# Fitting an antibody to an acidic carrier-domain surface

A surface crowded with carboxylates poses a chemical problem: these groups are comfortable in water, and a binder that covers them must repay the cost of removing it. The target here, a carrier domain-containing protein from Streptosporangiaceae, presented such a site across its helices and loops. All structures and binding effects below were model predictions, and experiments might show something different.

Target sequence: MVRERLAAMVASASDGAVTAEEAMAAAVPLSALGITSLAQMRLIDAVENEFEVEIDLAGDGFELLDDLDVLERYIKAHRSDS

Starting antibody Fv: VH: QVQLKQSDAELVKPGASVKISCKASGYTFTDRFIHWVKQKPEQGLDWIGYIAPKNGNTKYNEKFKDKVTLTADKSSSTASMHLNSLTSEDSAVYFCKRISGAAEYWGQGTTLTVSS VL: DILMTQSHKFMSTSVGDRVSITCKASQDISVSLAWYQQKPGRSPKVLIYSGSLRYTGVPDRFTGSGSGTDFTLTISNVQSEDLTDYFCQQKYSIVKTFGVGTKLELK

Predicted starting complex, target first:
């Protein structure tokens, strides 16, 4: 599942500060769980390389990084163009 | 240091085809998309599309899909834009760019002049 | 496509003044808007992203405001090097679109 992979990427990008289980269960924005700006940059890099998408912080990037459901829908929409 | 170096200005006749290149350095070429933008002095900028160099996937603005073909060569770290059936409407400055987070890195631009 | 309208193609000002450049989107784009500065013969440079966030190294006399459809770039204490072109770009949709630009020139 894409969402489960994304949750694992959150845990890796944050060095475990937010666990995969916490990310999967989140009812609040991930930034409210303590994801740092550095972890967000690492997550962008991981997602872009894994799923062949582009995350632009000047666009929707902050919103995408805060909600794994939104991020999953974004990935599925852009992968289907290949 | 990230750089995008574009090919030299072109002067071409109507009906011809042209290739504009964008050579990337200072990062792993396959890690980022390359976007292309057209700029005409009085009509502003148009986003043309992007290519993902890792797998060759492209996305085009509908208004350019029959005019433009985007390619990427991993071995030379070079993205290229091919324009066909040139008319005076294609005369413009063309930029390549890449995005990383909020940062944008632009090539220096390539001026295309289509003149009889 | 989302139409981006900059209502003034030219604006006149003086060094030391405060000027505001506007950009209007044809639909709600939230805060997904960037402002660029471009000097003649050069590539564009990002000034403001996400409507109001200043890019690294951009002087604090440049401020962005607005959300939804109406956006403003304000330049306080205009400097001579600020007398150049400014344009907006929406980054809300996959198909990116730009305003035609506003040239800031000496009164």
């Amino acid at each position: 599942m894409v969402r489960e992979r994304l949750a694992a990427m959150v845990a890796s990008a944050s060095d475990g500060a937010v666990t995969a289980e916490e990310a999967m269960a989140a009812a609040v924005p991930l930034s409210a769980l303590g994801i740092t700006s550095l972890a967000q940059m690492r997550l962008i890099d991981a997602v872009e390389n894994e799923f062949e998408v582009e995350i632009d912080l000047a666009g929707d990037g902050f919103e995408l990084l805060d909600d794994l459901d939104v991020l999953e829908r974004y990935i599925k929409a852009h992968r289907s163009d290949s | 240091q990230v750089q995008l170096k574009q090919s030299d200005a072109e002067l071409v006749k109507p009906g011809a085809s042209v290739k504009i290149s964008c050579k990337a350095s200072g990062y792993t070429f396959t890690d980022r998309f390359i976007h292309w933008v057209k700029q005409k002095p009085e009509q502003g900028l148009d986003w043309i599309g992007y290519i993902a160099p890792k797998n060759g996937n492209t996305k085009y603005n509908e208004k350019f899909k029959d005019k433009v073909t985007l390619t990427a060569d991993k071995s030379s770290s070079t993205a290229s834009m091919h324009l066909n059936s040139l008319t005076s409407e294609d005369s413009a400055v063309y930029f390549c760019k890449r995005i990383s987070g909020a940062a944008e890195y632009w090539g220096q631009g390539t001026t295309l002049t289509v003149s009889s | 496509d989302i139409l981006m309208t900059q209502s003034h193609k030219f604006m006149s000002t003086s060094v030391g003044d405060r000027v505001s450049i506007t950009c209007k989107a044809s639909q709600d784009i939230s805060v997904s808007l960037a402002w660029y500065q471009q000097k003649p013969g050069r590539s564009p440079k990002v000034l403001i992203y996400s409507g109001s966030l200043r890019y690294t190294g951009v002087p604090d006399r440049f401020t962005g405001s607005g959300s939804g459809t109406d956006f403003t770039l304000t330049i306080s204490n205009v400097q001579s090097e600020d007398l150049t072109d400014y344009f907006c770009q929406q980054k809300y949709s996959i198909v990116k679109t730009f305003g035609v630009g506003t040239k800031l020139e000496l009164k």

Numbering is sequential along each chain, and antibody residues are marked VH or VL. Each trial was compared with the template, the best design up to that point.

## The VH loops and the acidic patch

Trial 1 made VH R32Y, replacing an arginine that formed salt bridges with target Asp45 and Glu48. Carrying this mutation, the binder was predicted to attach less firmly. No reliable pose emerged, but a neutral tyrosine probably could not replace the charge pairing.

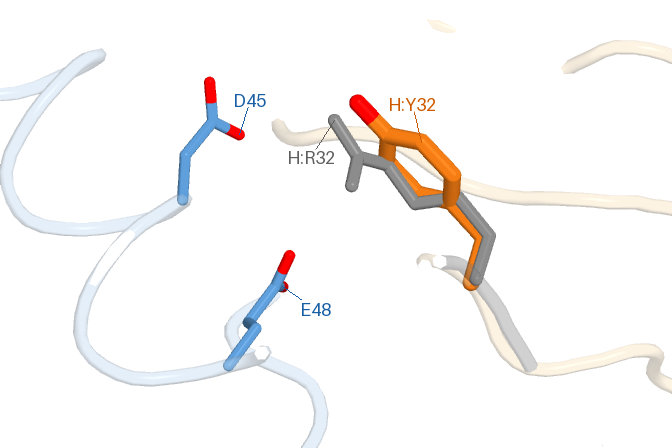
VH R32Y overlaid on the template's pose near target Asp45 and Glu48, with the old side chain gray, the new one orange and target residues blue. The close-ups each come from a single predicted structure, whose polar contacts are dashed; a bond that most other predictions lack is treated as absent in the text.

Trial 2 introduced VH F33R where the phenylalanine lay against target Glu52, Val53 and Glu54. Against the template, predicted binding was weaker. The new contacts were uncertain, though a flat ring apparently suited this stretch better than a flexible cation, despite the nearby acids.

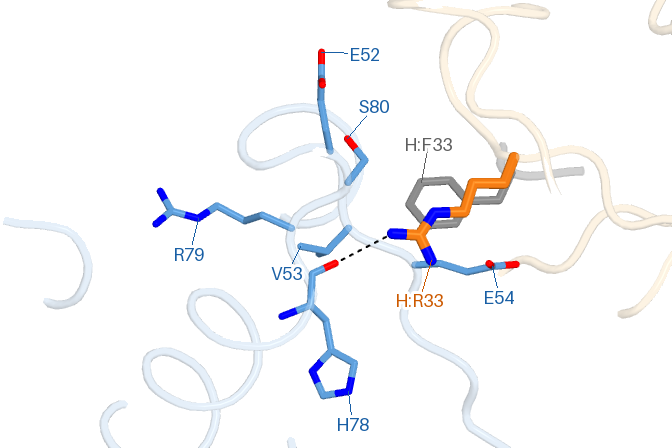
VH F33R with target Glu52, Val53, Glu54 and His78 to Ser80.

Trial 3 combined VH R32N, at the arginine bridging target Asp45 and Glu48, with VL I94F, at an isoleucine touching target His78. The advantage in modelled binding went to the template. The variant could not be placed reliably; lost salt bridges were again a plausible cause, although either mutation could have contributed.

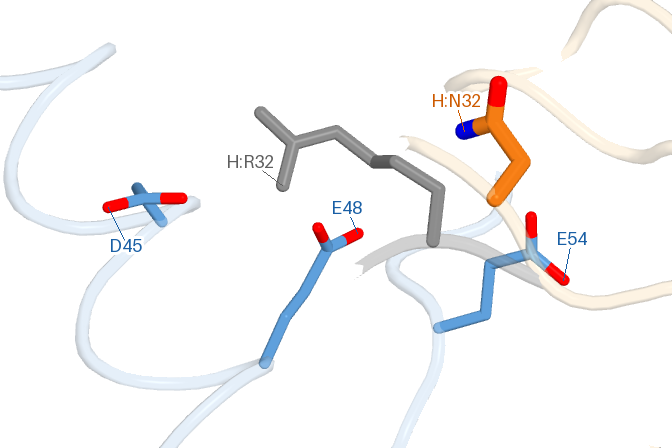
VH R32N with target Asp45, Glu48 and Glu54.

Trial 4 paired VH N57K with VH G101P. The asparagine had grazed target Ser82, while the glycine shared a backbone hydrogen bond with target Leu57. Together the mutations compromised predicted affinity, leaving the pose uncertain. Proline lacks an amide hydrogen and restricts the backbone, so it may have disrupted that bond.

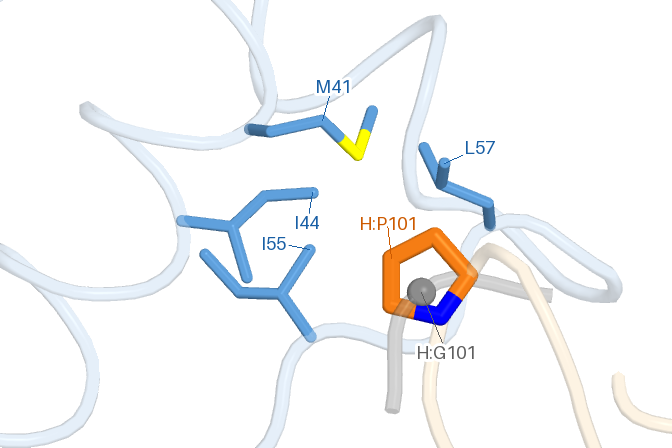
VH G101P overlaid on the template's pose, with target Met41, Ile44, Ile55 and Leu57.

Trial 5 made VH I99Y at an isoleucine resting against target Glu54 and Asp56. The complex was expected to form less readily. No dependable geometry was obtained, but the larger ring may have crowded the site.

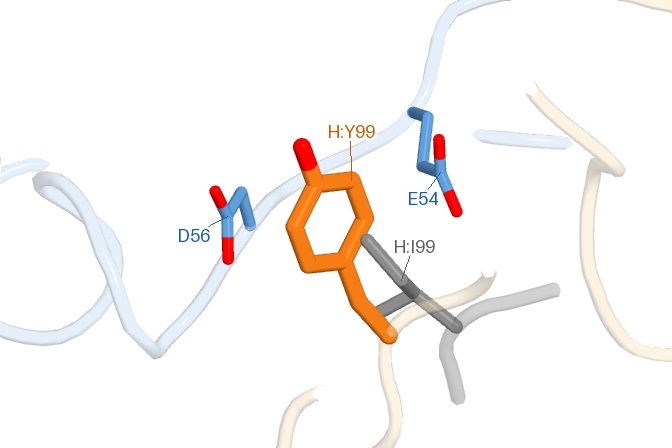
VH I99Y with target Glu54 and Asp56.

Trial 6 tested VH D31N, whose original aspartate only brushed target Asn49. With this mutation, the binder was predicted to attach more firmly, and it became the template. The asparagine made similarly light contact, while VH Phe33 reached target Ser80 and VL Ser50 gained hydrogen bonding to the backbone of target Ala58. Removing a negative charge probably eased repulsion from the acidic surface.

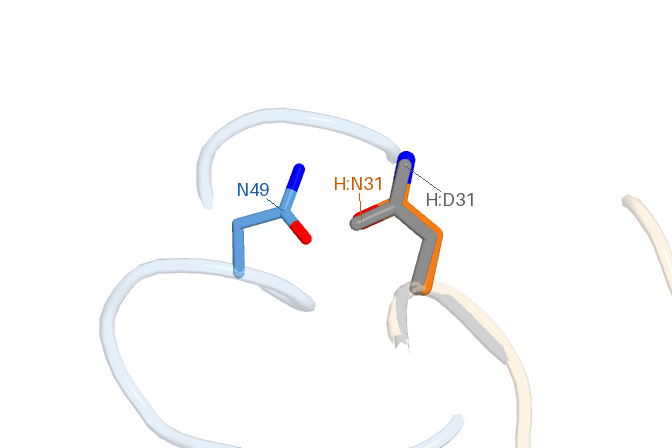
VH D31N with target Asn49.

## CDR-H3 and its VL neighbors

Trial 7 joined VH R32E and VH G101Q, altering the partner of target Asp45 and Glu48 and the glycine bonded to target Leu57. Compared with the template, predicted binding was far weaker. Without a trustworthy pose, both charge repulsion and crowding at the glycine remained possible explanations.

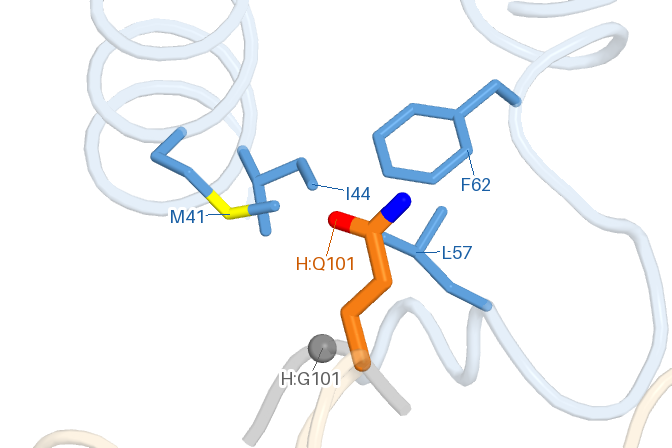
VH G101Q overlaid on the template's pose, with target Met41, Ile44, Leu57 and Phe62.

Trial 8 combined VH G101H, at that same glycine, with VL K91R. The lysine had formed a salt bridge with target Asp56 and touched target Ala58 and Gly59. The template held a large advantage in computed binding, and the variant's contacts were unresolved. Because arginine preserved the charge, the likelier problem was bulk or shape at either position.

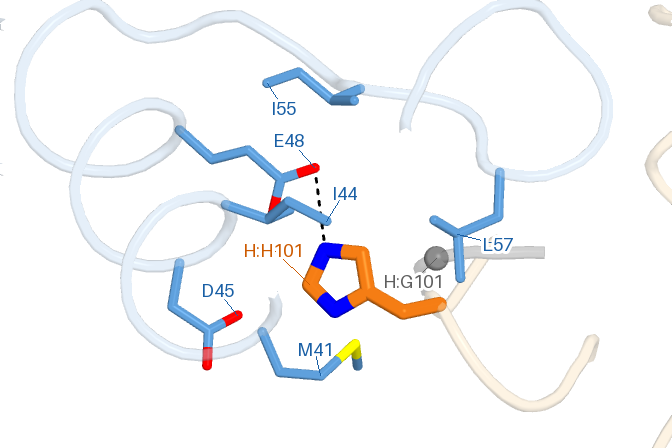
VH G101H with target Met41, Ile44, Asp45, Glu48, Ile55 and Leu57.

Trial 9 made VL S50L and VL K91H. The serine had hydrogen-bonded to the target backbone at Leu57 and Ala58, and the lysine had paired with target Asp56. These mutations severely compromised predicted affinity. No clear pose emerged, but leucine lacks a hydroxyl and histidine is mostly neutral, so both polar interactions may have suffered.

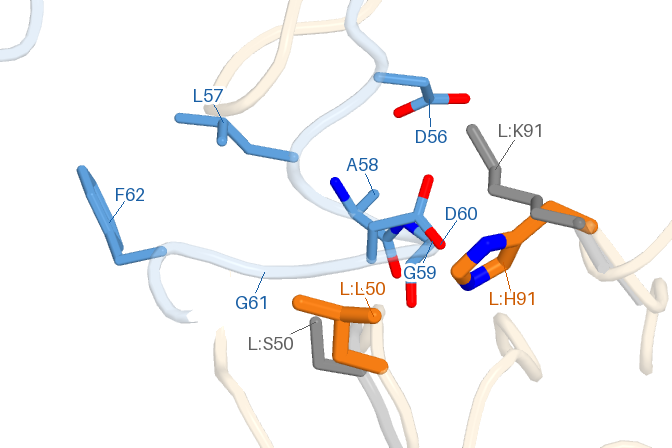
VL S50L and VL K91H overlaid on the template's pose, with target Asp56 to Phe62.

Trial 10 introduced VH S100Y and VL V95T, where neither original residue had lasting contact with the target. The complex was predicted to form more readily, and both mutations entered the template. The tyrosine lay against target Met41 and Asp45 and hydrogen-bonded to the latter, while the threonine remained unengaged. This suggested that the tyrosine's reach helped, although it was not tested alone.

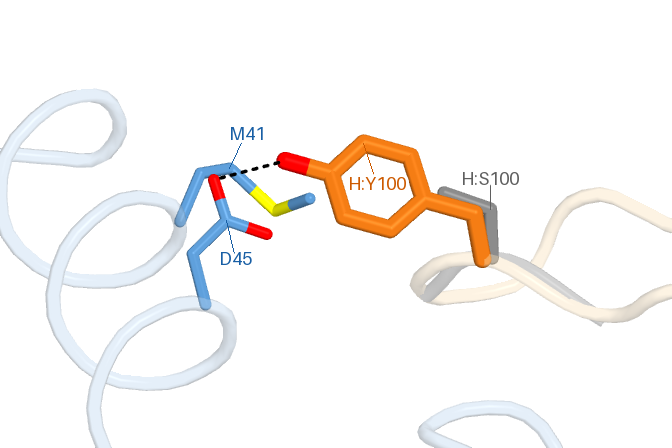
VH S100Y with target Met41 and Asp45.

Trial 11 made VH A102L at an alanine that scarcely reached target Leu57 and Ala58. Carrying leucine, the binder was predicted to attach far more firmly, and the mutation was kept. The new side chain nestled against target Leu57, Ala58 and Phe62, and VH Tyr100 gained contact with target Ile44. Leucine probably buried a hydrophobic patch that alanine was too short to cover.

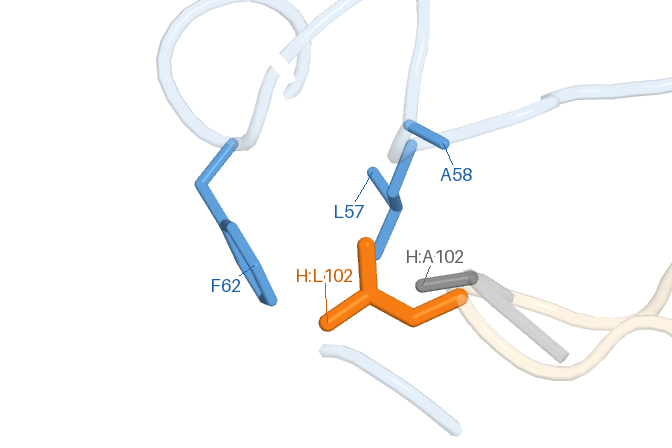
VH A102L with target Leu57, Ala58 and Phe62.

Trial 12 paired VH F33P with VH G101H. The phenylalanine had covered target Glu52 to Glu54 and Ser80, and the glycine had bonded to target Leu57. Relative to the template, modelled binding was much weaker. The pose was uncertain, but losing the ring or distorting either loop could have been responsible.

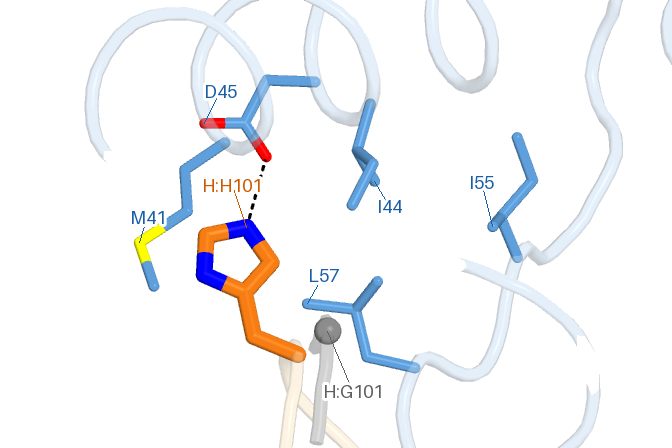
VH G101H with target Met41, Ile44, Asp45, Ile55 and Leu57.

## The VL face and CDR-H2

Trial 13 tested VL I94E at the isoleucine touching target His78. Predicted binding was roughly a tie, so the template stayed unchanged. The glutamate found no consistent partner, suggesting that the original contact contributed little.

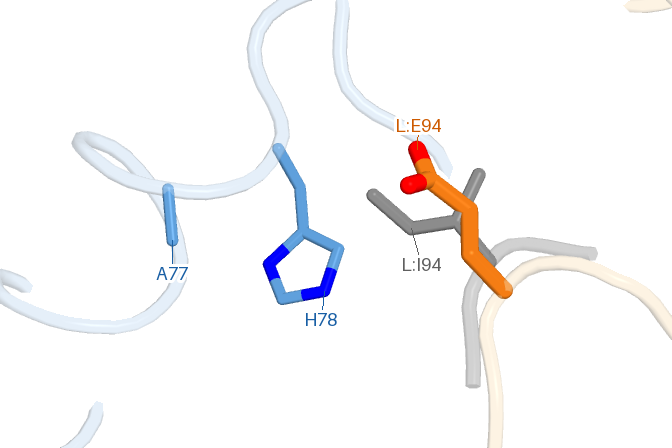
VL I94E with target Ala77 and His78.

Trial 14 made VL Y49D at a framework tyrosine that leaned on target Ala58. The mutation sharply compromised computed affinity, and the new contacts could not be established. It probably both removed useful packing and brought another negative charge toward an acidic target.

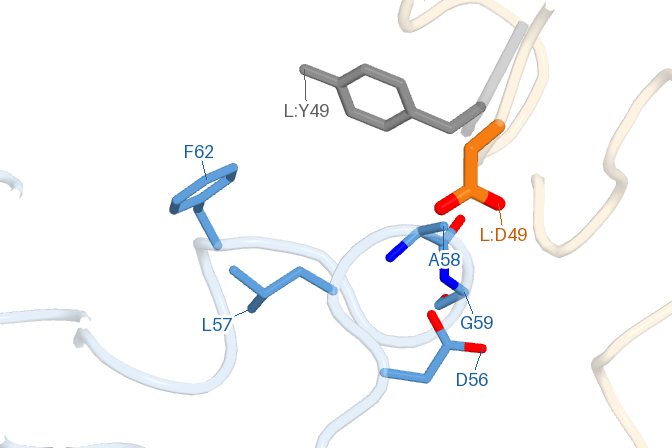
VL Y49D overlaid on the template's pose, with target Asp56 to Gly59 and Phe62.

Trial 15 combined VH N55S and VL K96R. The asparagine had skimmed target Glu52 and Ser80, while the lysine had no regular target partner. The complex was expected to form more readily, and both mutations joined the template. The serine hydrogen-bonded to target Glu52, and the arginine formed a salt bridge with target Asp56.

Neighboring contacts also shifted. Target Glu52 met VH Ala52 but lost its packing and salt bridge with VH Lys54, and target Ser80 traded contact with VH Phe33 for a hydrogen bond to VH Asn57. The gains apparently outweighed the losses, though neither mutation could be credited separately.

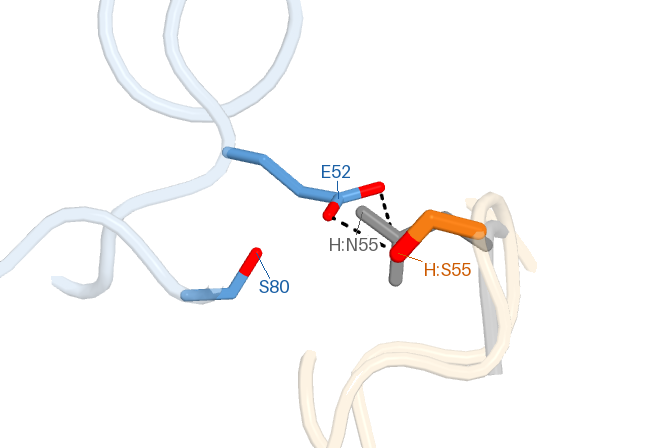
VH N55S with target Glu52 and Ser80.

Trial 16 introduced VL S32L and VL K91I. The serine had hydrogen-bonded to the backbone of target Gly59, and the lysine still paired with target Asp56. Against the template, predicted binding was far weaker. The leucine touched target Gly59 and the isoleucine touched target Ala58 and Gly59, but both polar interactions disappeared. That loss probably outweighed a regained hydrogen bond from VL Ser50 to target Ala58 and the separation of VH Glu104 from the like-charged target Asp56.

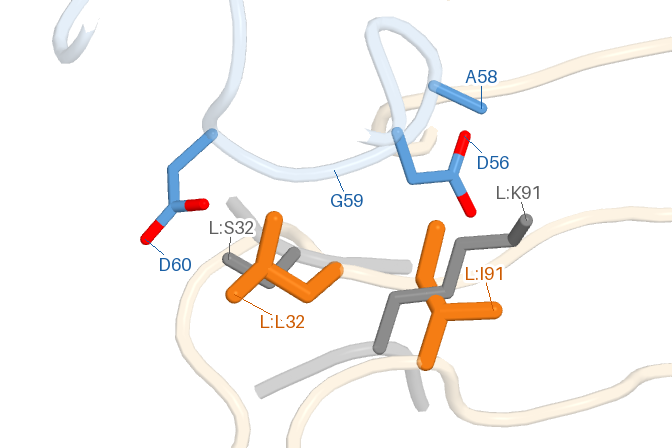
VL S32L and VL K91I with target Asp56, Ala58, Gly59 and Asp60.

## The interface as a whole

The best design came from trial 15 and was predicted to bind far better than the start, with a confidently modelled interface. It carried D31N, N55S, S100Y and A102L in VH, and V95T and K96R in VL.

Final antibody Fv: VH: QVQLKQSDAELVKPGASVKISCKASGYTFTNRFIHWVKQKPEQGLDWIGYIAPKSGNTKYNEKFKDKVTLTADKSSSTASMHLNSLTSEDSAVYFCKRIYGLAEYWGQGTTLTVSS VL: DILMTQSHKFMSTSVGDRVSITCKASQDISVSLAWYQQKPGRSPKVLIYSGSLRYTGVPDRFTGSGSGTDFTLTISNVQSEDLTDYFCQQKYSITRTFGVGTKLELK

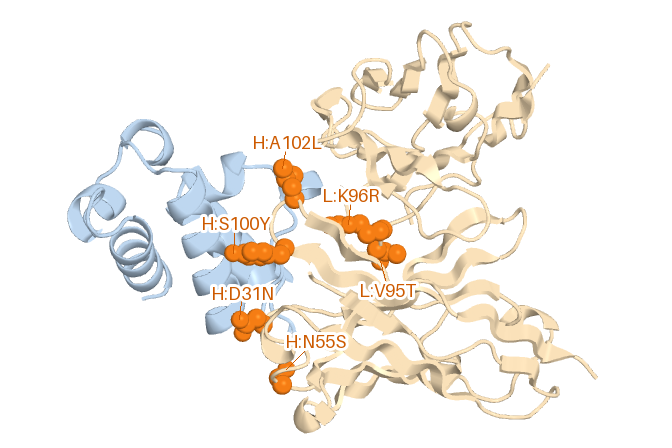
The final complex, with the target pale blue, the binder pale orange and side chains that differ from the start as orange spheres.

The predictions favored precisely placed positive charges: VH Arg32 against target Asp45 and Glu48, and probably VL Lys91 and VL Arg96 against target Asp56. They also favored aromatic rings at VH Phe33 and VL Tyr49, aliphatic packing from VH Ile99 and especially VH Leu102, and a neutral VH Asn31. Support for the ring of VH Tyr100, the compact VH Gly101 and the hydrogen-bonding VH Ser55 and VL Ser32 came only from paired mutations.

The changes to avoid, according to these predictions, were exchanging polar partners for plain hydrophobic bulk, crowding VH positions 99 and 101, and putting acids in place of key contacts, although VL position 94 tolerated one.